User: What am I starting from, and how does it sit?

The target is a DUF427 domain-containing protein from Rhodospirillales: MGNTNSNSGPGYAKHPDHKVIVERHPGRHRIVINGEVVADSSDTLLMNESGYERVHYFPCKDVRMDMMPSNTHHTFCPFKGEASYWDFDASGGLVENAAWGYLEPFDEVSELKGFVAFDTEKIDEIIFG

The binder is an antibody Fv: VH: EVQLVESGGGLVQPGGSLRLSCAASGLNVAHANLRWVRQAPGKGLEWVSLISTSGEIYYADSVKGRFIISRHNSKNILYLQMNSLRAEDTAVYFCARVHTHPRTVVWGQGTAVTVSA VL: DIQLTQSPSFLSASVGDRVTITCRASQGISIGLAWYQQKPGRAPKLLIYAAFLLASGVPSRFSGSGSGTVFTLTISSLQPEDFATYYCQQYNIYPLTFGQGTKLEIK

Co-folded model of the target and the binder:
């Protein structure tokens, strides 16, 4: 009986030329929302996916997850998995779907487990250094 | 709700200049993927320019060197400065925002530019 | 630059018909292809992205397929509101390009 515990993305079977490359992103990076530093990390990842802009992922250990309630919104990518979403609960109001992440990413992007990305349209500032 | 509203279109002579504006609400222009697309009367869609979420700028070959995309972050406005205008630049100009997670596209209503003697 | 060629350029069909529109790229673009619908006097509307993923709020009678250089948009059962012009657009390689369009008339 063969091993059936792999979690390969179903999109790759029909689109074998699709590439998702995840690499360490050097340097210190900080995310600011409503004057608050929400993330501050030197251990970030940069994801490069065919036909998409690069996406910057922050390890949850370096993110103010205490200010980020999860919500019920989910989306699906046949190459990455099911995305979960978090709001940012700021004193001036709730910023809905400020971040997303893959709790159980497909094997091809398993490096994304334990990381979140921010919706750049909902951040005030990205600080390098 | 994301909205984009173009303005600044009009009639201009060949060789002239015009600046289009795209006022945005419901998004931060500084970190959005924003683009200009035009459509000549009775013709198809033509991509003109974009500025990426990281600030990288790209142009169609037909406008490179004559058009300048830019933004004013505190006013939340995207601009298209159009110089050395030609008759073939006559079109309705749309601004659009592409959101990548999930993928959605929001368009403005368009602003008409006519280049004629 | 990547040229996208749609076929047919013009199509006339009846309500209930299955319609297929083809987009052919001059070089490989992986799945970096979108389909747009545009009605007269209106801004375009995204139907399909990543070659085959249905955009939010788009009826399931629309589907996309293909990878590399040949892509199709299919409408499985044509409705009166599907009268429009359809464009493919590649976003894999700069500069971005659109196909020339396919005008769909409903009989």
């Amino acid at each position: 009986m063969g091993n059936t515990n792999s979690n390969s993305g179903p999109g790759y079977a029909k689109h074998p030329d699709h590439k998702v490359i995840v690499e360490r992103h050097p340097g210190r990076h900080r995310i600011v929302i409503n004057g608050e530093v929400v993330a501050d990390s030197s251990d970030t990842l940069l994801m490069n996916e065919s036909g998409y802009e690069r996406v910057h992922y922050f390890p949850c250990k370096d993110v103010r997850m205490d200010m980020m309630p999860s919500n019920t919104h989910h989306t699906f990518c046949p190459f990455k998995g099911e995305a979960s979403y978090w709001d940012f609960d700021a004193s001036g109001g709730l910023v809905e779907n400020a971040a997303w992440g893959y709790l159980e990413p497909f094997d091809e992007v398993s490096e994304l487990k334990g990381f979140v990305a921010f919706d750049t349209e909902k951040i005030d500032e990205i600080i390098f250094g | 709700e994301v909205q984009l509203v173009e303005s600044g279109g009009g009639l201009v002579q060949p060789g002239g200049s015009l600046r289009l504006s795209c006022a945005a609400s419901g998004l931060n222009v500084a970190h959005a993927n924003l683009r200009w697309v035009r459509q000549a009367p009775g013709k198809g869609l033509e991509w003109v320019s974009l500025i990426s979420t990281s600030g990288e700028i790209y142009y169609a070959d037909s406008v490179k060197g004559r058009f300048i995309i830019s933004r004013h972050n505190s006013k939340n406005i995207l601009y298209l400065q159009m110089n050395s205008l030609r008759a073939e630049d006559t079109a309705v100009y749309f601004c659009a925002r592409v959101h990548t997670h999930p993928r959605t596209v929001v368009w403005g209503q368009g602003t008409a530019v006519t280049v004629s003697a | 630059d990547i040229q996208l060629t749609q076929s047919p350029s013009f199509l006339s069909a009846s309500v209930g018909d299955r319609v297929t529109i083809t987009c052919r790229a001059s070089q490989g673009i992986s799945i970096g292809l979108a389909w747009y619908q545009q009605k007269p006097g209106r801004a375009p509307k995204l139907l399909i992205y990543a070659a085959f993923l249905l955009a939010s709020g788009v009826p399931s009678r629309f589907s996309g397929s293909g990878s590399g250089t040949v892509f199709t948009l299919t409408i499985s059962s044509l409705q009166p509101e599907d009268f429009a012009t359809y464009y493919c657009q590649q976003y894999n390689i700069y500069p971005l390009t659109f196909g020339q369009g396919t005008k769909l008339e409903i009989k």

Reply: The direction of every binding change here, like every structure, is computed and unconfirmed by measurement. Numbering is sequential along each chain; H: and L: mark the binder's heavy and light chains, and unprefixed residues are the target's.

CDR-H1 lies along T120 to D124, with H:R97 forming a salt bridge to helical E121. H:N33 and H:T53 hydrogen-bond to E53, and CDR-H3 reaches D119, Y85 and W100. The light chain covers loop residues H15, H18, G51, P78 and F79.

User: If we introduce H:A32→L, should we expect the binder to improve?

Reply: No, expect a decline. The CDR-H1 alanine packs against E121, and with leucine the complex cannot be placed reliably. The space probably suits only something small.

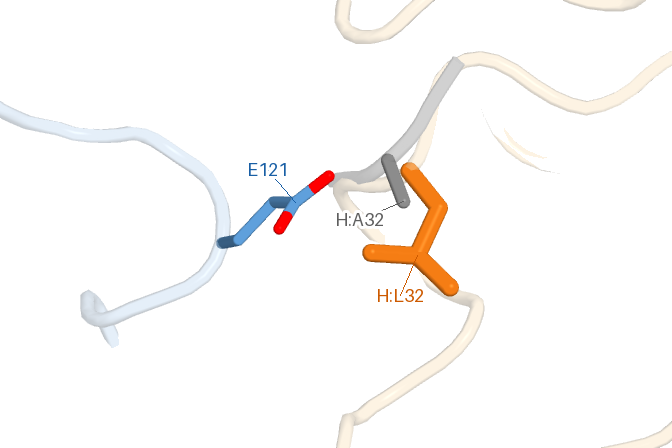
H:A32→L beside E121, with the old side chain gray, the new one orange and target residues blue. These views use one predicted model apiece and draw its polar contacts as dashes; the text goes by what most predictions agree on, which may be fewer bonds.

User: Is H:L27→K/H:S52→Y something I'd regret ordering, binding-wise?

Reply: Probably; predicted binding gets much worse. H:L27 rests on E121, while H:S52 in CDR-H2 grazes E53. Lysine might seem a natural partner for glutamate, but no dependable pose emerges, and either substitution could be responsible.

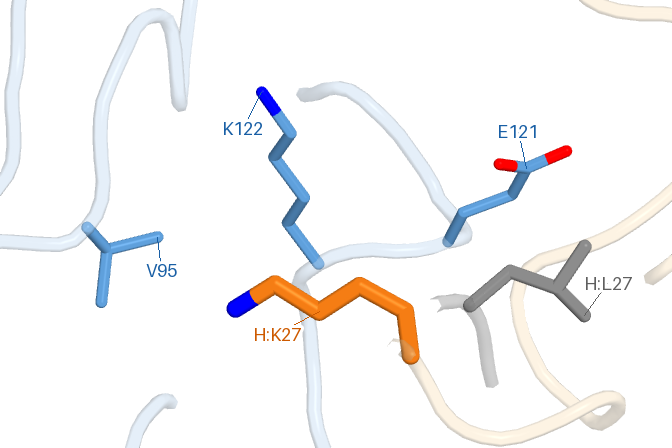
H:L27→K, overlaid on the baseline pose, with V95, E121 and K122.

User: How does H:H99→N/L:N92→Y alter recognition of the target?

Reply: Predicted recognition worsens. H:H99 hydrogen-bonds to D119 and packs against it and E121; the shorter asparagine hardly reaches either. L:Y92 trades a hydrogen bond to the G51 backbone for packing on S50, and H:H101 loses its bond to Y102. Any of these losses may contribute.

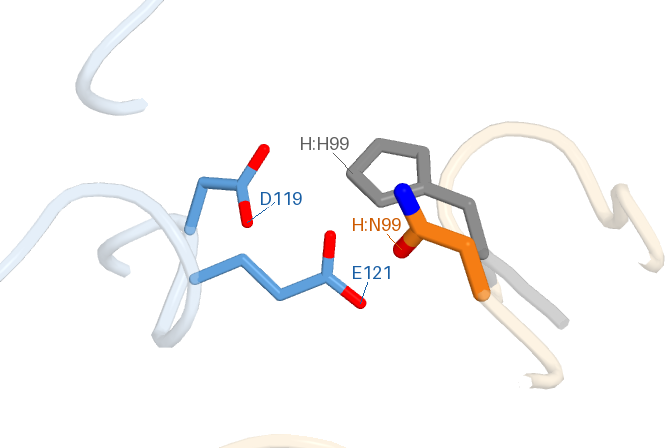
H:H99→N with D119 and E121.

User: Say whether H:H31→M/L:S30→K raises binding.

Reply: It doesn't; it lowers predicted binding sharply. H:H31 packs on T120 and I123, and its ring hydrogen-bonds to the D124 backbone, which methionine's side chain could not do. L:S30 only skims D17, H18 and S50. The mutant's pose is too uncertain to assign blame.

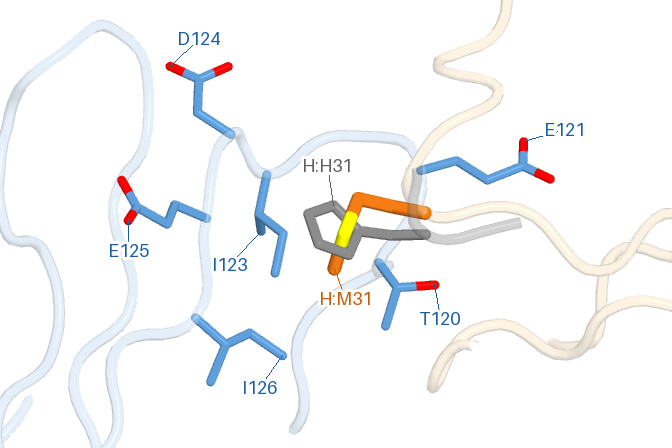
H:H31→M with the stretch from T120 to I126.

User: Would ordering H:S52→Y/L:S30→H give me a better binder than I have now?

Reply: No, a worse one is predicted. Tyrosine packs against E53, which serine only brushes, while L:H30 stays marginal near D17 and S50. These contacts don't explain the decline.

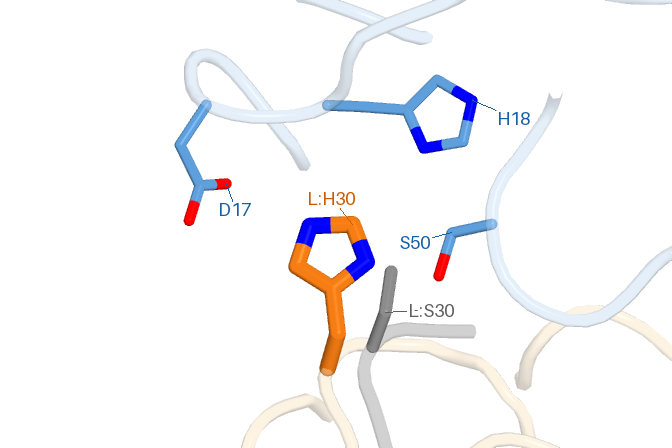
L:S30→H with D17, H18 and S50.

User: Determine whether binding rises after H:S52→K/H:H101→F.

Reply: No, it is predicted to fall steeply, with no credible pose. H:H101 lies against W100 and hydrogen-bonds to Y85 and Y102. Phenylalanine keeps a ring but lacks the nitrogens for those bonds, a plausible cost, though the lysine near E53 may also matter.

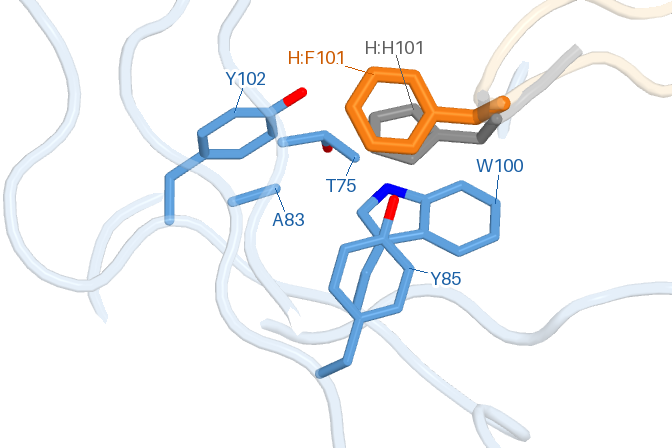
H:H101→F with T75, A83, Y85, W100 and Y102.

User: Should we expect H:N33→Q to improve the binder?

Reply: Yes, improvement is expected, and this becomes the baseline. Glutamine keeps the hydrogen bond to E53 without asparagine's packing there. Its extra methylene may let the amide meet the carboxylate more comfortably.

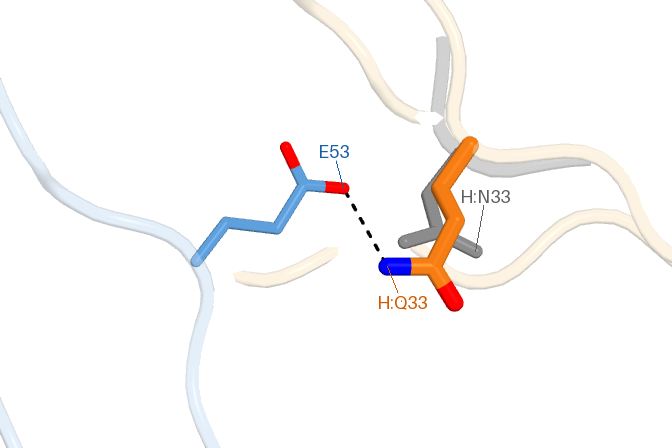
H:N33→Q with E53.

User: Would I regret ordering H:S54→L/H:R97→Y?

Reply: Probably; predicted binding gets far worse, and the docking is unreliable. H:S54 has only glancing contact with E53, whereas H:R97 pairs with E121. Tyrosine cannot form that salt bridge, making it the likelier culprit, though the substitutions aren't separated.

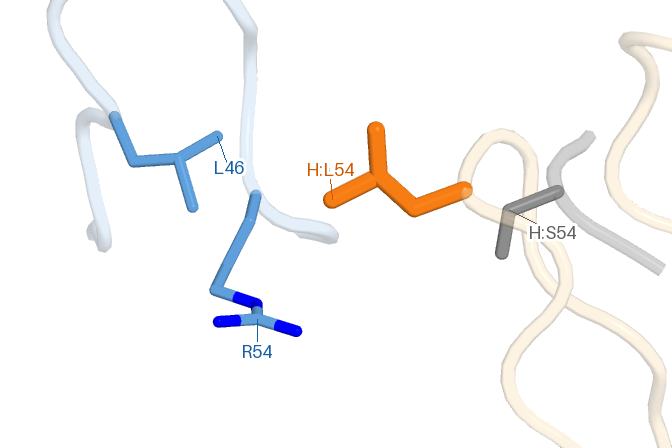
H:S54→L with L46 and R54.

User: How does H:E56→D/L:Y91→F alter recognition?

Reply: Predicted recognition is essentially unchanged, so the baseline stays. Aspartate preserves the salt bridge from CDR-H2 to R54. Phenylalanine still covers G51 and adds Y52, suggesting that the tyrosine hydroxyl is dispensable.

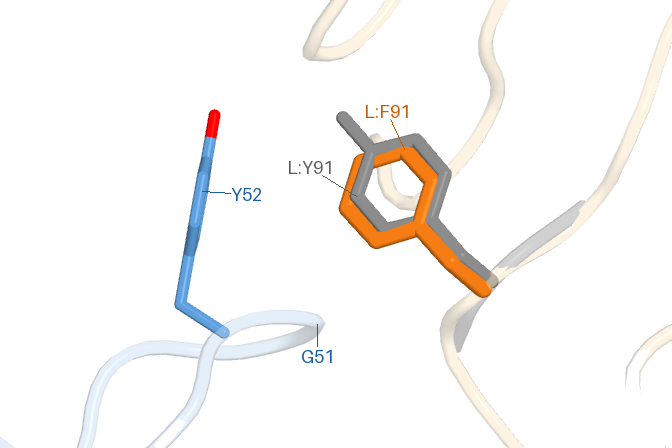
L:Y91→F with G51 and Y52.

User: Say whether L:Y49→L raises binding.

Reply: It doesn't; it lowers it in the prediction. This framework tyrosine lightly touches Y52, and leucine makes no lasting contact. L:S67 gains packing on H15, but H:H101 exchanges its Y85 hydrogen bond for packing. The tyrosine may help position CDR-H3.

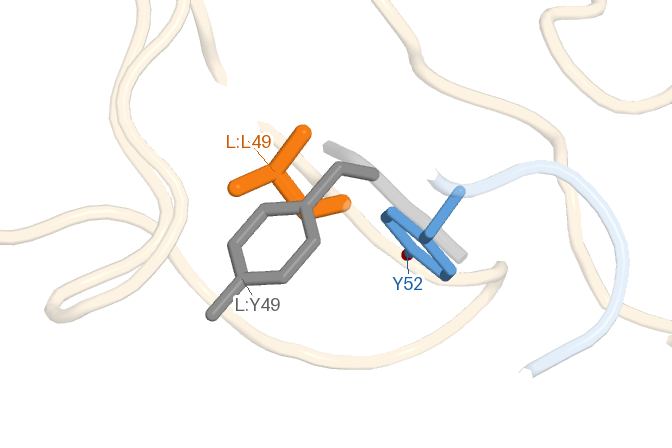
L:Y49→L with Y52.

User: Would H:R97→K give me a better binder?

Reply: No, a worse one is expected. Lysine retains both the packing and the salt bridge with E121, yet L:F52 loses F79, L:L53 loses P78, and L:S67 loses a hydrogen bond to D17. Arginine's longer, broader side chain may set how the whole Fv sits.

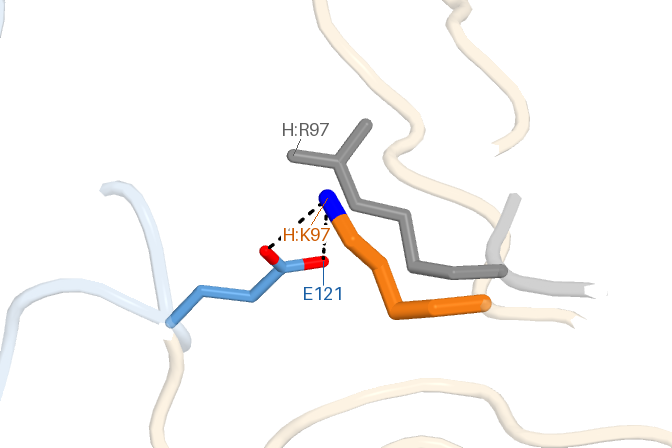
H:R97→K with E121.

User: Determine whether binding rises after H:Q33→K/L:Y91→W.

Reply: No, predicted binding falls a long way. Lysine turns the E53 hydrogen bond into a salt bridge, but tryptophan largely lifts off G51. L:A50 picks up Y52, while H:E56 loses R54. The bulky indole may shift the interface, though the lysine could be at fault too.

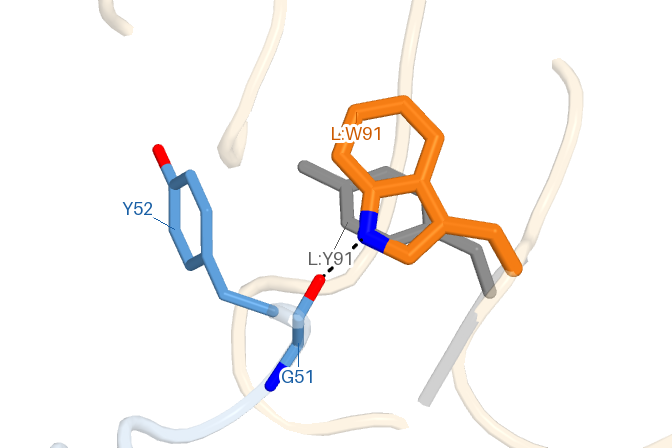
L:Y91→W with G51 and Y52.

User: If we introduce H:S52→V, should we expect improvement?

Reply: No, expect a decline. Valine packs on E53 where serine scarcely touches it. Every larger residue tried here belongs to a poorer mutant, and this one acts alone, so bulk may crowd the glutamate's hydrogen bonds.

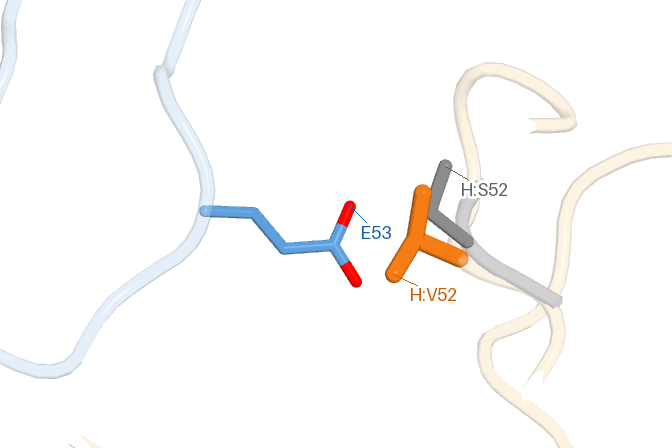
H:S52→V with E53.

User: Is H:T100→Q/L:S30→I something I'd regret ordering?

Reply: No, it improves predicted binding, and both substitutions join the baseline. Glutamine brings a previously uninvolved CDR-H3 position within light reach of Y52 and E53. Isoleucine packs on D17 and H18, which serine only skims. H:P102 packs on T75, while L:S67 loses its D17 bond. The fuller CDR-L1 contact may help, but neither substitution is tested alone.

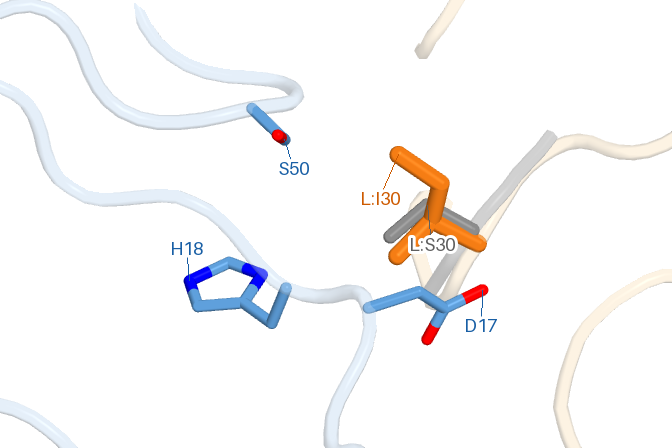
L:S30→I with D17, H18 and S50.

User: How does H:H31→N/H:Q100→E alter recognition?

Reply: Predicted recognition is about the same, and the baseline stands. Asparagine keeps hold of T120 and replaces packing on I123 with a bond to its backbone. Glutamate packs on Y52 and E53 and bonds to the E53 backbone, but brings like charges together. H:N28 loses its E121 packing and I123 bond, and L:N92 its G51 bond. Gains and losses seem to cancel.

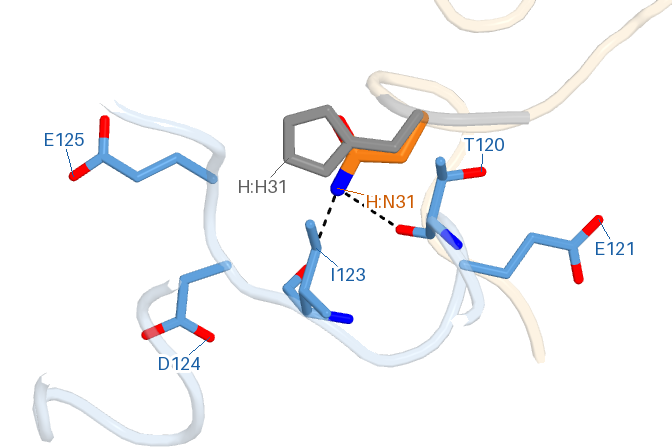
H:H31→N with T120, E121, I123, D124 and E125.

User: Say whether H:P102→T/L:I30→R raises binding.

Reply: It does in the prediction, and both carry forward. Threonine gives up proline's contact with T75. Arginine exchanges packing on D17 and H18 for a hydrogen bond to the D17 backbone and packing along K19, despite their shared charge. H:L27 and H:H101 gain packing on E121 and Y85 respectively, while H:E56 loses R54 and L:N92 loses G51. Arginine's reach or a more flexible CDR-H3 could explain the gain.

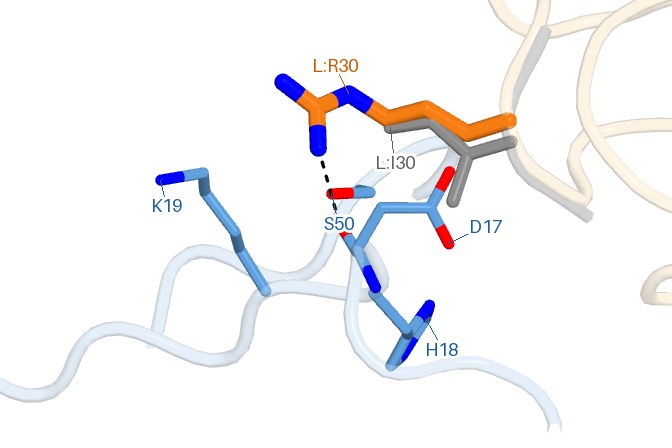
L:I30→R with D17, H18, K19 and S50.

User: Which design is best overall?

Reply: That last mutant, which differs from the start by H:N33→Q/H:T100→Q/H:P102→T/L:S30→R. It is predicted to bind far better, with a confidently modelled interface.

Its sequence is: VH: EVQLVESGGGLVQPGGSLRLSCAASGLNVAHAQLRWVRQAPGKGLEWVSLISTSGEIYYADSVKGRFIISRHNSKNILYLQMNSLRAEDTAVYFCARVHQHTRTVVWGQGTAVTVSA VL: DIQLTQSPSFLSASVGDRVTITCRASQGIRIGLAWYQQKPGRAPKLLIYAAFLLASGVPSRFSGSGSGTVFTLTISSLQPEDFATYYCQQYNIYPLTFGQGTKLEIK

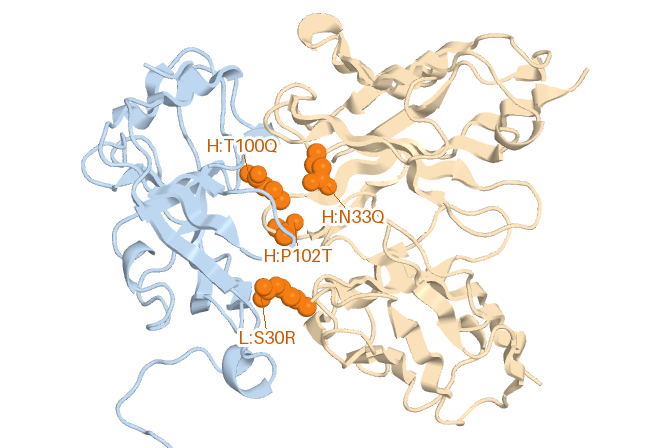
The final complex, target pale blue and binder pale orange, with side chains that differ from the start as orange spheres.

User: So what does this target want from a binder?

Reply: Around E121, the predictions favor arginine at H:97, a small residue at H:32, and keeping H:L27 and H:N28, with a hydrogen-bonding side chain at H:31. At E53 they favor neutral donors, H:Q33 and H:T53, beside a small H:S52. The histidines at H:99 and H:101 appear suited to D119 and to Y85 and W100, though neither is changed alone.

On the light chain, the favored design lays hydrophobic L:I31, L:F52 and L:L53 over the H15, P78 and F79 patch, keeps L:Y49, and covers G51 with a single aromatic ring at L:91. Arginine at L:30 reaches D17 and K19, with its benefit seen only alongside H:T102.

The predictions argue against added bulk at H:32 or H:52, shortening H:R97 to lysine, and assuming that a new salt bridge or extra packing means tighter binding.